A serine at the start of a helix, flanked by an aspartate and a leucine, marked this site on the target, a bacterial acyl carrier protein. In this family, that serine carries the phosphopantetheine arm that holds growing acyl chains. All structures and outcomes here came from computational prediction, and none was tested at the bench.

Target sequence: MNPAEEPSAEAPQEQETNRIEKVSPDSATPESAKSVGDQVKAIIADKLDVARDKVKDEANLQTDLGADSLDIVELLMHLEDNFDMKIPDEDAENLKTVGDAIKYIEANTVKE

Starting binder, a 75-residue minibinder: SYIIREIRRLRREVRRLIREGLAESEEVLRLVRRIWHLIREIRGDPAAEDLVRELYRLIDEIREARRRLRAAAAQ

Structure prediction before any mutation:
Amino acid sequence: MNPAEEPSAEAPQEQETNRIEKVSPDSATPESAKSVGDQVKAIIADKLDVARDKVKDEANLQTDLGADSLDIVELLMHLEDNFDMKIPDEDAENLKTVGDAIKYIEANTVKE
Amino acid sequence: SYIIREIRRLRREVRRLIREGLAESEEVLRLVRRIWHLIREIRGDPAAEDLVRELYRLIDEIREARRRLRAAAAQ
């Protein structure tokens, strides 16, 4: 459990504060409220500063969402940090769309 | 000391590629990934704060060099 929304620059500990927890009860079971896909899309929208509704699976990170190649590298590093994984350079080169990123992370996250 | 040597190597490579006009090359992007992986590895150590800051500064140098190349290409 660690999809924390903590700052990545200098937070040595993950304070685990990204659980949404209004008076509503969904603070109890976050797995039913967000999937890997939803988490990835939220990170993409935040890091590329685009509206969440533009972050669709088929959206190309560069041509549709305006990321240049450095933006994409940094985005992938944030995804690695969020999901505690590593994306080798050769795999990173193949991640063109939001859906590509989601599928990659789903396949490489230790879930099953 | 290994970390300091790696940072010196990264800085040298970054500056060489910038001088050669290659700030938008795939080689630079690989260096950025190496820089980020090193940051991730050492940032939990308070003794490494200055080193982490220097690594971020290398990424900023690359970003600035890319901006300069694009401005020159627009001429």
């Amino acid at each position: 459990m660690n999809p924390a929304e903590e700052p990545s620059a200098e937070a040595p500990q993950e304070q685990e504060t990204n659980r949404i927890e209004k008076v509503s009860p969904d603070s109890a079971t976050p797995e039913s409220a967000k999937s890997v896909g939803d988490q990835v899309k939220a990170i993409i929208a935040d890091k590329l500063d685009v509206a969440r509704d533009k972050v669709k699976d088929e959206a190309n990170l560069q041509t549709d969402l305006g990321a240049d190649s450095l933006d994409i590298v940094e985005l992938l590093m944030h995804l690695e940090d969020n999901f505690d994984m590593k994306i080798p350079d050769e795999d990173a080169e193949n991640l063109k769309t939001v859906g590509d990123a989601i599928k990659y992370i789903e396949a490489n996250t230790v879930k099953e | 000391s290994y970390i300091i040597r790696e940072i010196r190597r990264l800085r040298r490579e970054v500056r060489r590629l910038i001088r050669e006009g290659l700030a938008e090359s795939e080689e630079v992007l690989r260096l950025v990934r190496r820089i980020w992986h090193l940051i991730r590895e050492i940032r939990g150590d308070p003794a490494a704060e200055d080193l982490v800051r220097e690594l971020y500064r290398l990424i900023d140098e690359i970003r600035e060099a890319r901006r300069r190349l694009r401005a020159a290409a627009a001429q």

The serine was target S69. Beside it, target L70, V73 and M77 formed a hydrophobic strip, bordered by the acidic D68, E74, E80, D81 and D89. The binder's second helix laid L29, V32 and W36 along the strip, while arginines from its second and third helices met the acids. Every mutation was made on the binder, in the best design so far, called the working design.

With L29→N + R30→E in place, design 1 had much weaker predicted binding than the starting design. No reliable pose emerged. L29 had rested on target S69, L70 and V73, a mostly greasy patch probably ill suited to asparagine, and E30 put a negative charge near target D89.

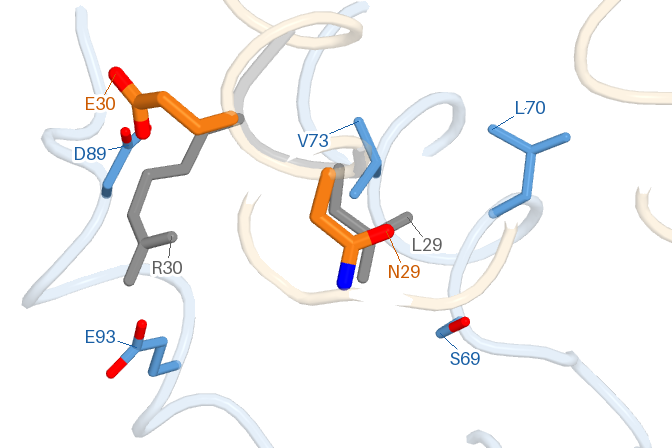
L29→N + R30→E overlaid on the earlier pose near target S69, L70, V73 and D89, with old side chains gray, new ones orange and target residues blue. In every panel, a dashed line is a polar contact in that particular model; a bond that most other predictions lack is treated as absent in the text.

Design 2, R30→P + R33→Y + R43→K, was computed to be unfavorable for binding. Its placement was uncertain. Tyrosine could not reproduce the salt bridges from R33 to target E80 and D89, and proline may have distorted the second helix.

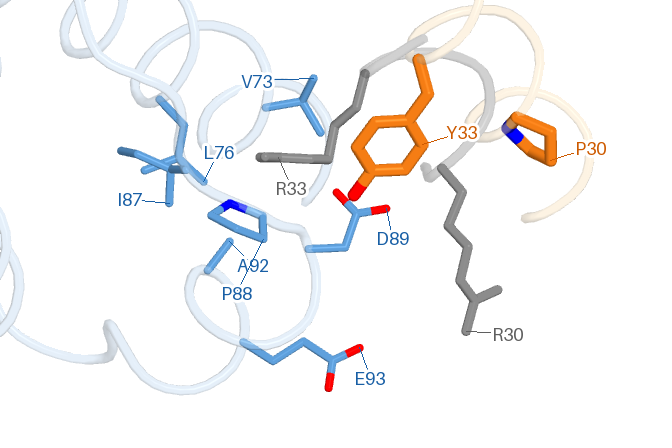
R30→P and R33→Y near target V73, I87, D89 and E93.

Prediction placed design 3, R33→M + W36→Y + R63→I, far below the working design. Its contacts could not be trusted, but two arginines that had paired with target acids were gone, including R63, the partner of E74. Any effect of Y36 was inseparable from theirs.

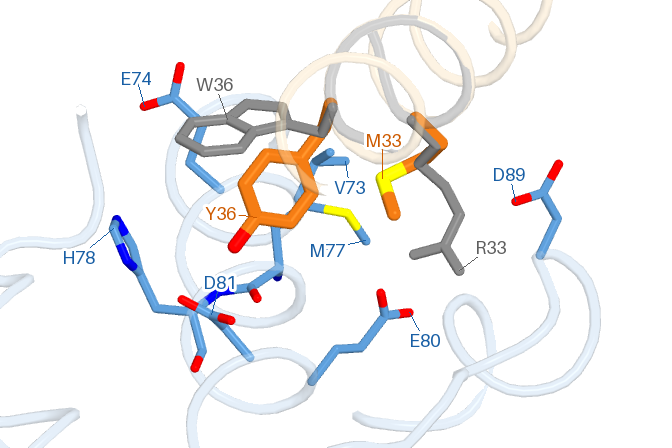
R33→M and W36→Y overlaid on the earlier pose near target E74, M77, E80 and D89.

With E26→L + R30→L + R43→H, design 4 was expected to bind more weakly. It found no dependable pose. E26 had made no lasting contact and R30 only grazed target D89, so the clearest risk was replacing R43, which bridged to target D81, with a mostly neutral histidine.

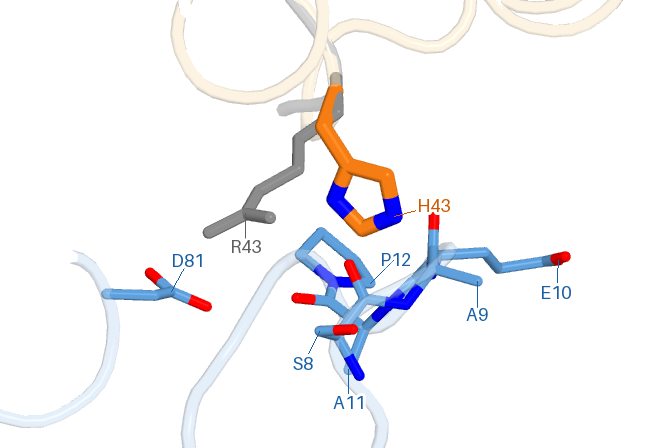
R43→H overlaid on the earlier pose, with target D81 and S8 to P12.

For design 5, L29→H + R33→I + G44→L, the predicted effect was strongly unfavorable. The docking was unresolved. Histidine brought polarity to the hydrophobic strip, and isoleucine lacked the charge and hydrogen bonding of R33. G44, in a loop, had no steady target partner.

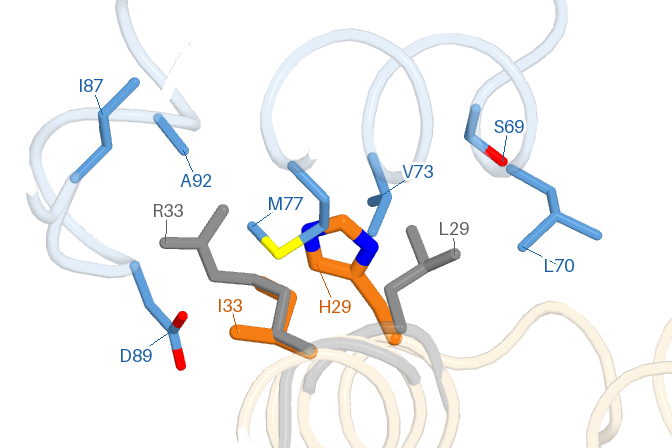
L29→H and R33→I overlaid on the earlier pose near target L70, V73, I87 and D89.

Design 6, W36→I + H37→R + R66→H, fell far below the working design in predicted binding. No pose was convincing. W36 had covered target E74 and M77, H37 had hydrogen-bonded to E80, and R66 had engaged D68, S69 and L70, so any of the three could have mattered.

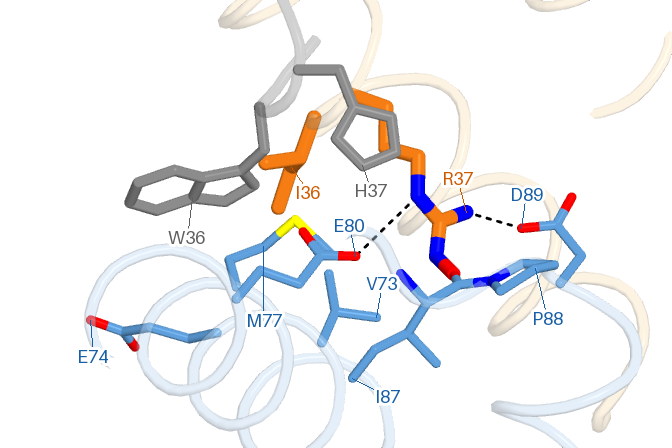
W36→I and H37→R near target E74, M77 and E80.

Carrying L29→I + R43→Y + R66→W, design 7 was modelled as a much weaker binder. Its position remained doubtful. Aromatic rings replaced the arginines paired with target D81 and D68, plausibly a poor exchange on so acidic a surface.

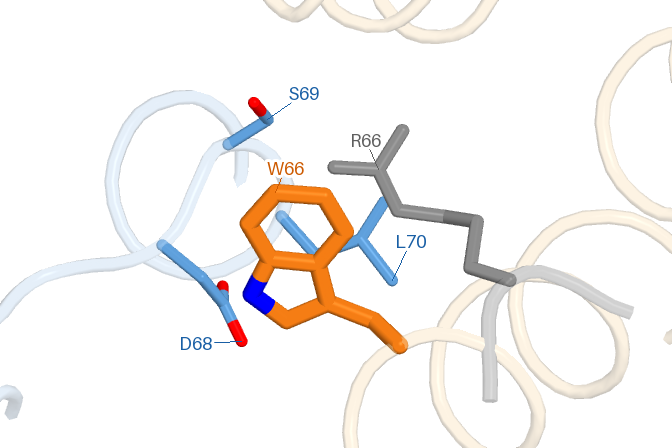
R66→W beside target D68, S69 and L70.

In design 8, R30→K + R33→L + R70→H had a strongly unfavorable computed effect. Again the binder could not be placed reliably. Leucine could not supply the salt bridges of R33, and histidine was an unlikely substitute for binder R70 opposite target D68.

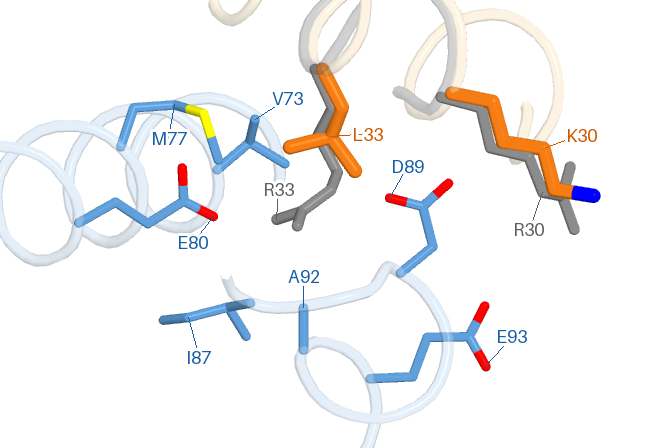
R30→K and R33→L overlaid on the earlier pose near target E80, I87 and D89.

Modelling put design 9, V32→L + I59→Y + R63→E, far beneath the working design. No interface could be read with confidence. Larger side chains may have crowded target L70 and E74, while the charge reversal at binder position 63 probably turned attraction to E74 into repulsion.

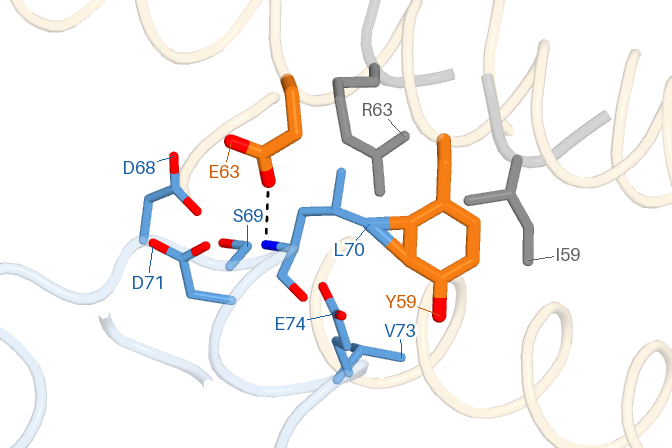
I59→Y and R63→E near target L70, D71 and E74.

With V32→I + R63→E, design 10 had weaker predicted binding. It too lacked a trustworthy pose. The shared charge reversal was the likelier cause, although V32, which touched target L70, had been enlarged both times.

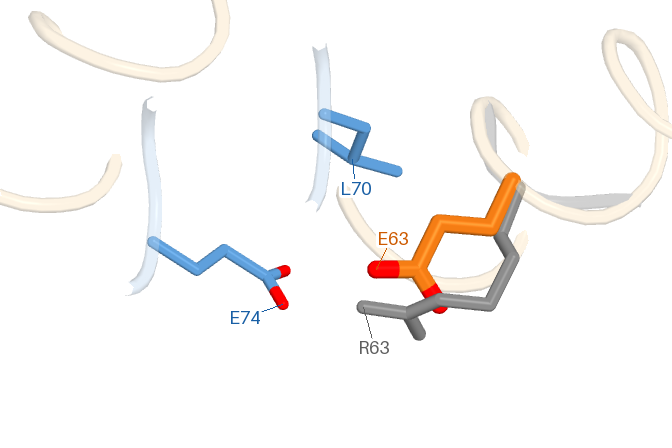
R63→E overlaid on the earlier pose beside target L70 and E74.

Design 11, L29→M + G44→M, was predicted to be unfavorable for binding. M29 kept target S69 and L70 but lost V73, and M44 found no steady partner. Elsewhere, binder R33 left target M77 and binder R40 gained packing against E80. Leucine's branched shape may have fitted the strip better.

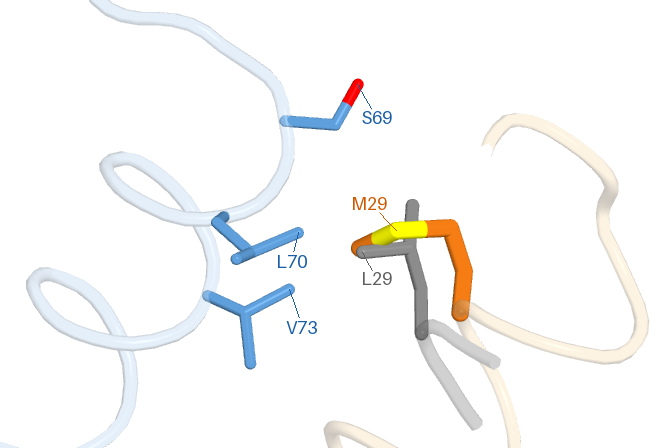
L29→M beside target S69, L70 and V73.

The calculation ranked design 12, R33→W + R43→S + Y56→L, below the working design. Its binding mode was unclear. Y56 had no regular target contact, which pointed to the two lost arginines and their bridges to target E80, D89 and D81.

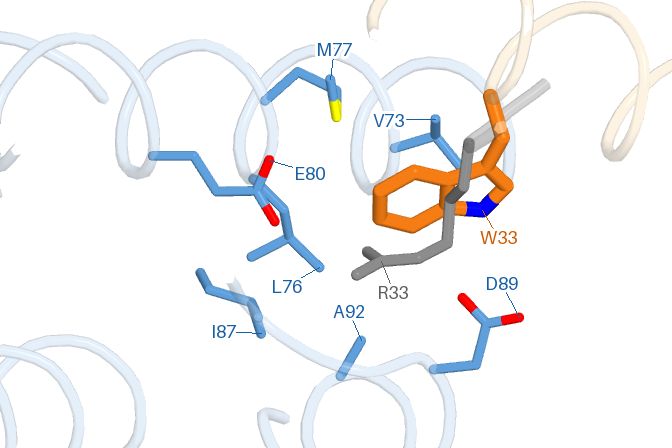
R33→W near target M77, E80, I87 and D89.

With E26→L + R40→L + R66→K in place, design 13 had much stronger predicted binding and became the working design. L26 reached target E93, and binder R30 gained a salt bridge to it, perhaps helped by removal of the nearby negative charge. L40 gave up bridges to target E80 and D84 and a backbone hydrogen bond to M85, settling instead against M77 and D81. Binder R33 shifted from target M77 to V73, and K66 kept S69 and L70 but lost D68. Better hydrophobic coverage may have outweighed the lost bridges, though no single mutation could be credited.

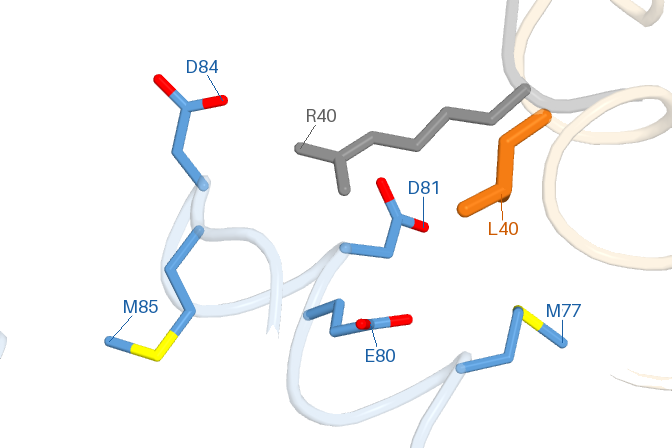
R40→L among target M77, E80, D81, D84 and M85.

For design 14, R33→K + L40→K + R63→T, the modelled effect was strongly unfavorable. The pose became unreliable. Lysine kept the charge of R33 but probably could not hold target E80, D89 and the I87 backbone together. K40 also put charge beside target M77, and threonine had less reach toward L70.

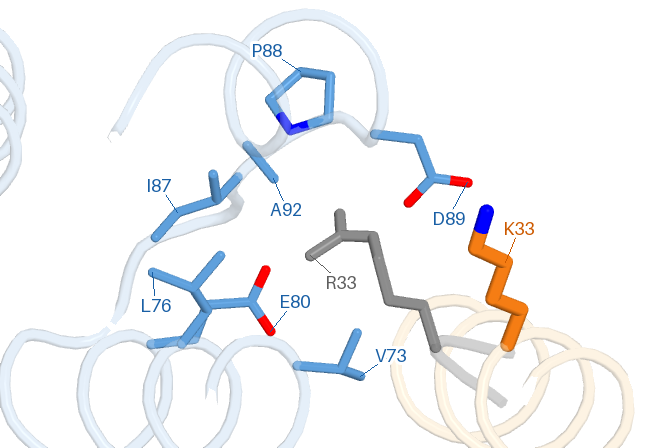
R33→K near target E80, I87 and D89.

Prediction placed design 15, W36→Y + K66→R, above the working design, which it replaced. Y36 kept target E74 and M77 and added V73, suggesting that the smaller ring sat well on the strip. The restored R66 recovered its bridge to target D68. Binder L29 gained contact with target L70 as binder I62 lost it. Either mutation, or both, could have produced the gain.

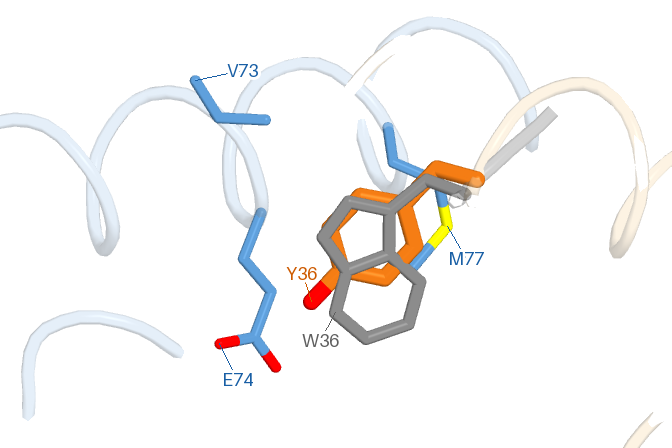
W36→Y beside target V73, E74 and M77.

With L29→F + V32→A + R70→Q, design 16 was expected to bind less strongly than the new working design. F29 left target S69 and L70 for A92 and E93, and A32 also lost L70, both retaining V73. Q70 made no lasting contact with target D68. Binder I62 returned to L70, apparently without making up the loss.

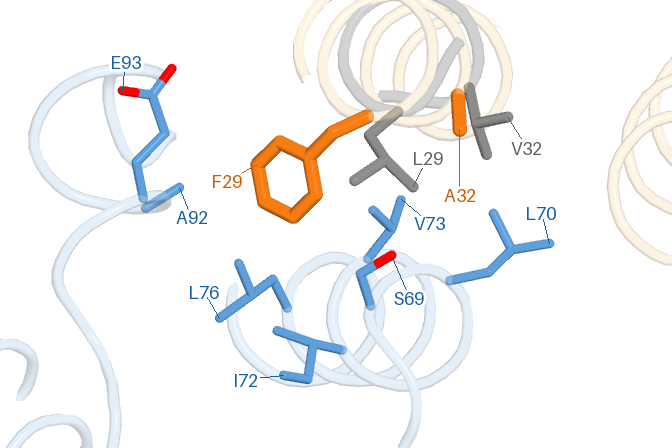
L29→F and V32→A near target L70, V73, A92 and E93.

Design 17, R30→L + R66→W, was computed to be strongly unfavorable. L30 touched target D89 but lost the E93 salt bridge. W66 still lay against target S69 and L70, without the S69 hydrogen bond or D68 bridge. Packing alone seemed a poor replacement for these polar contacts.

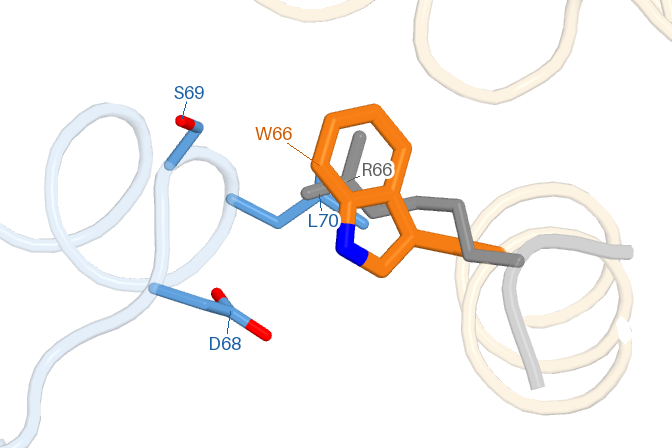
R66→W against target D68, S69 and L70.

In predicted binding, design 18, R30→L + Y36→N, came below the working design. L30 again lost target E93. N36 hydrogen-bonded to target E74 and kept M77 but no longer reached V73. Binder R63 lost its E74 bridge, while binder I39 picked up M77. Since design 17 shared L30 and fell further, W66 was probably costlier than N36.

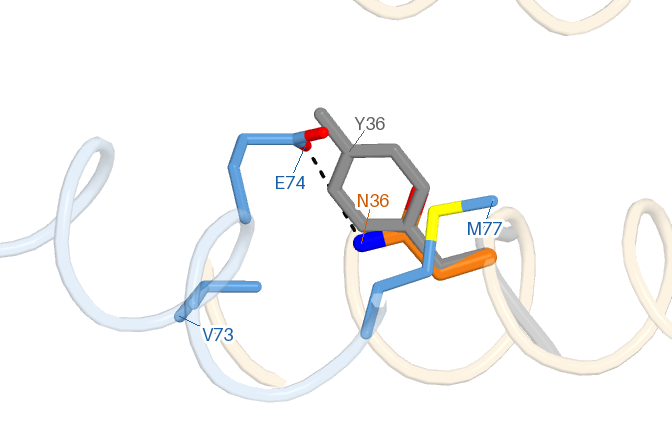
Y36→N beside target V73, E74 and M77.

With L40→F + Y56→F + R63→K in place, design 19 had weaker modelled binding. F40 and K63 kept their predecessors' partners and F56 had none, so direct contacts did not explain the drop. Nearby, binder R30 lost target E93, H37 lost K86, and Y36 lost V73, although Y36 gained a hydrogen bond to E74 and R33 regained M77. The bulkier F40 may have shifted the helix.

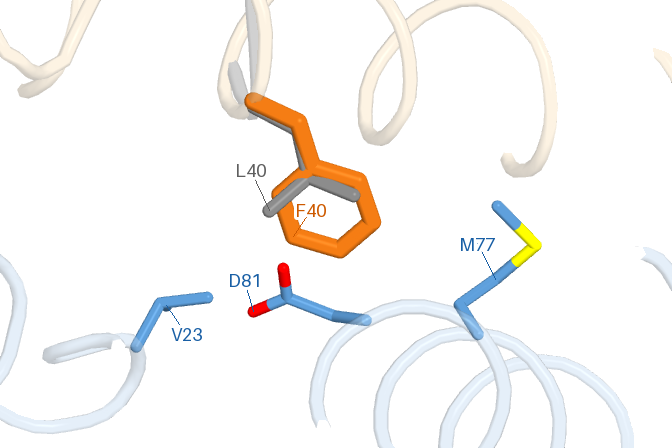
L40→F near target V23, M77 and D81, with the earlier binder overlaid on the new pose.

Design 15 was the best overall, with a confidently modelled interface and much stronger predicted binding than the start. Its net mutations were E26→L + W36→Y + R40→L.

Final binder: SYIIREIRRLRREVRRLIREGLAESLEVLRLVRRIYHLILEIRGDPAAEDLVRELYRLIDEIREARRRLRAAAAQ

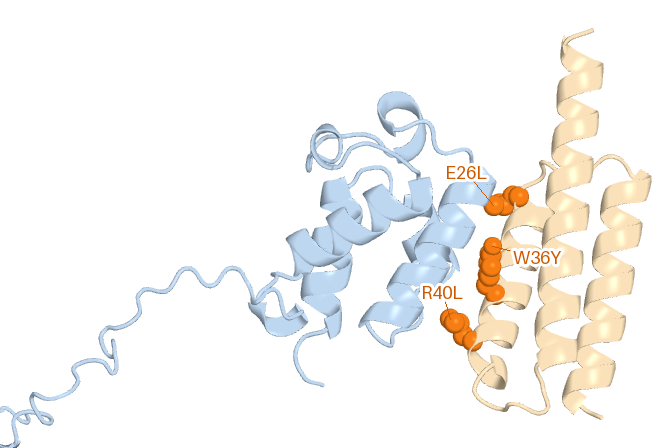
The final complex, with the target pale blue, the binder pale orange and side chains that differ from the start as orange spheres.

The predictions favored a binder that covered the hydrophobic strip and met its acidic border with arginines. Over target L70, V73 and M77, that meant leucine at binder position 29, valine at 32, tyrosine at 36 and leucine at 40, with another leucine at 26 beside target E93. Around the border, binder R33 held target E80, D89 and the I87 backbone, assisted at E80 by binder H37. Binder R30 paired with target E93, R43 with D81, R63 with E74, and R66 and R70 with D68.

Because mutations always came in groups, these preferences remained inferences. The predictions argued against replacing R33, even with lysine, putting acids opposite target acids, adding polarity or bulk at position 29, or placing a ring at 66. Positive charge was not favored everywhere, however: the best predicted designs had leucine at position 40, where the binder lay against target M77.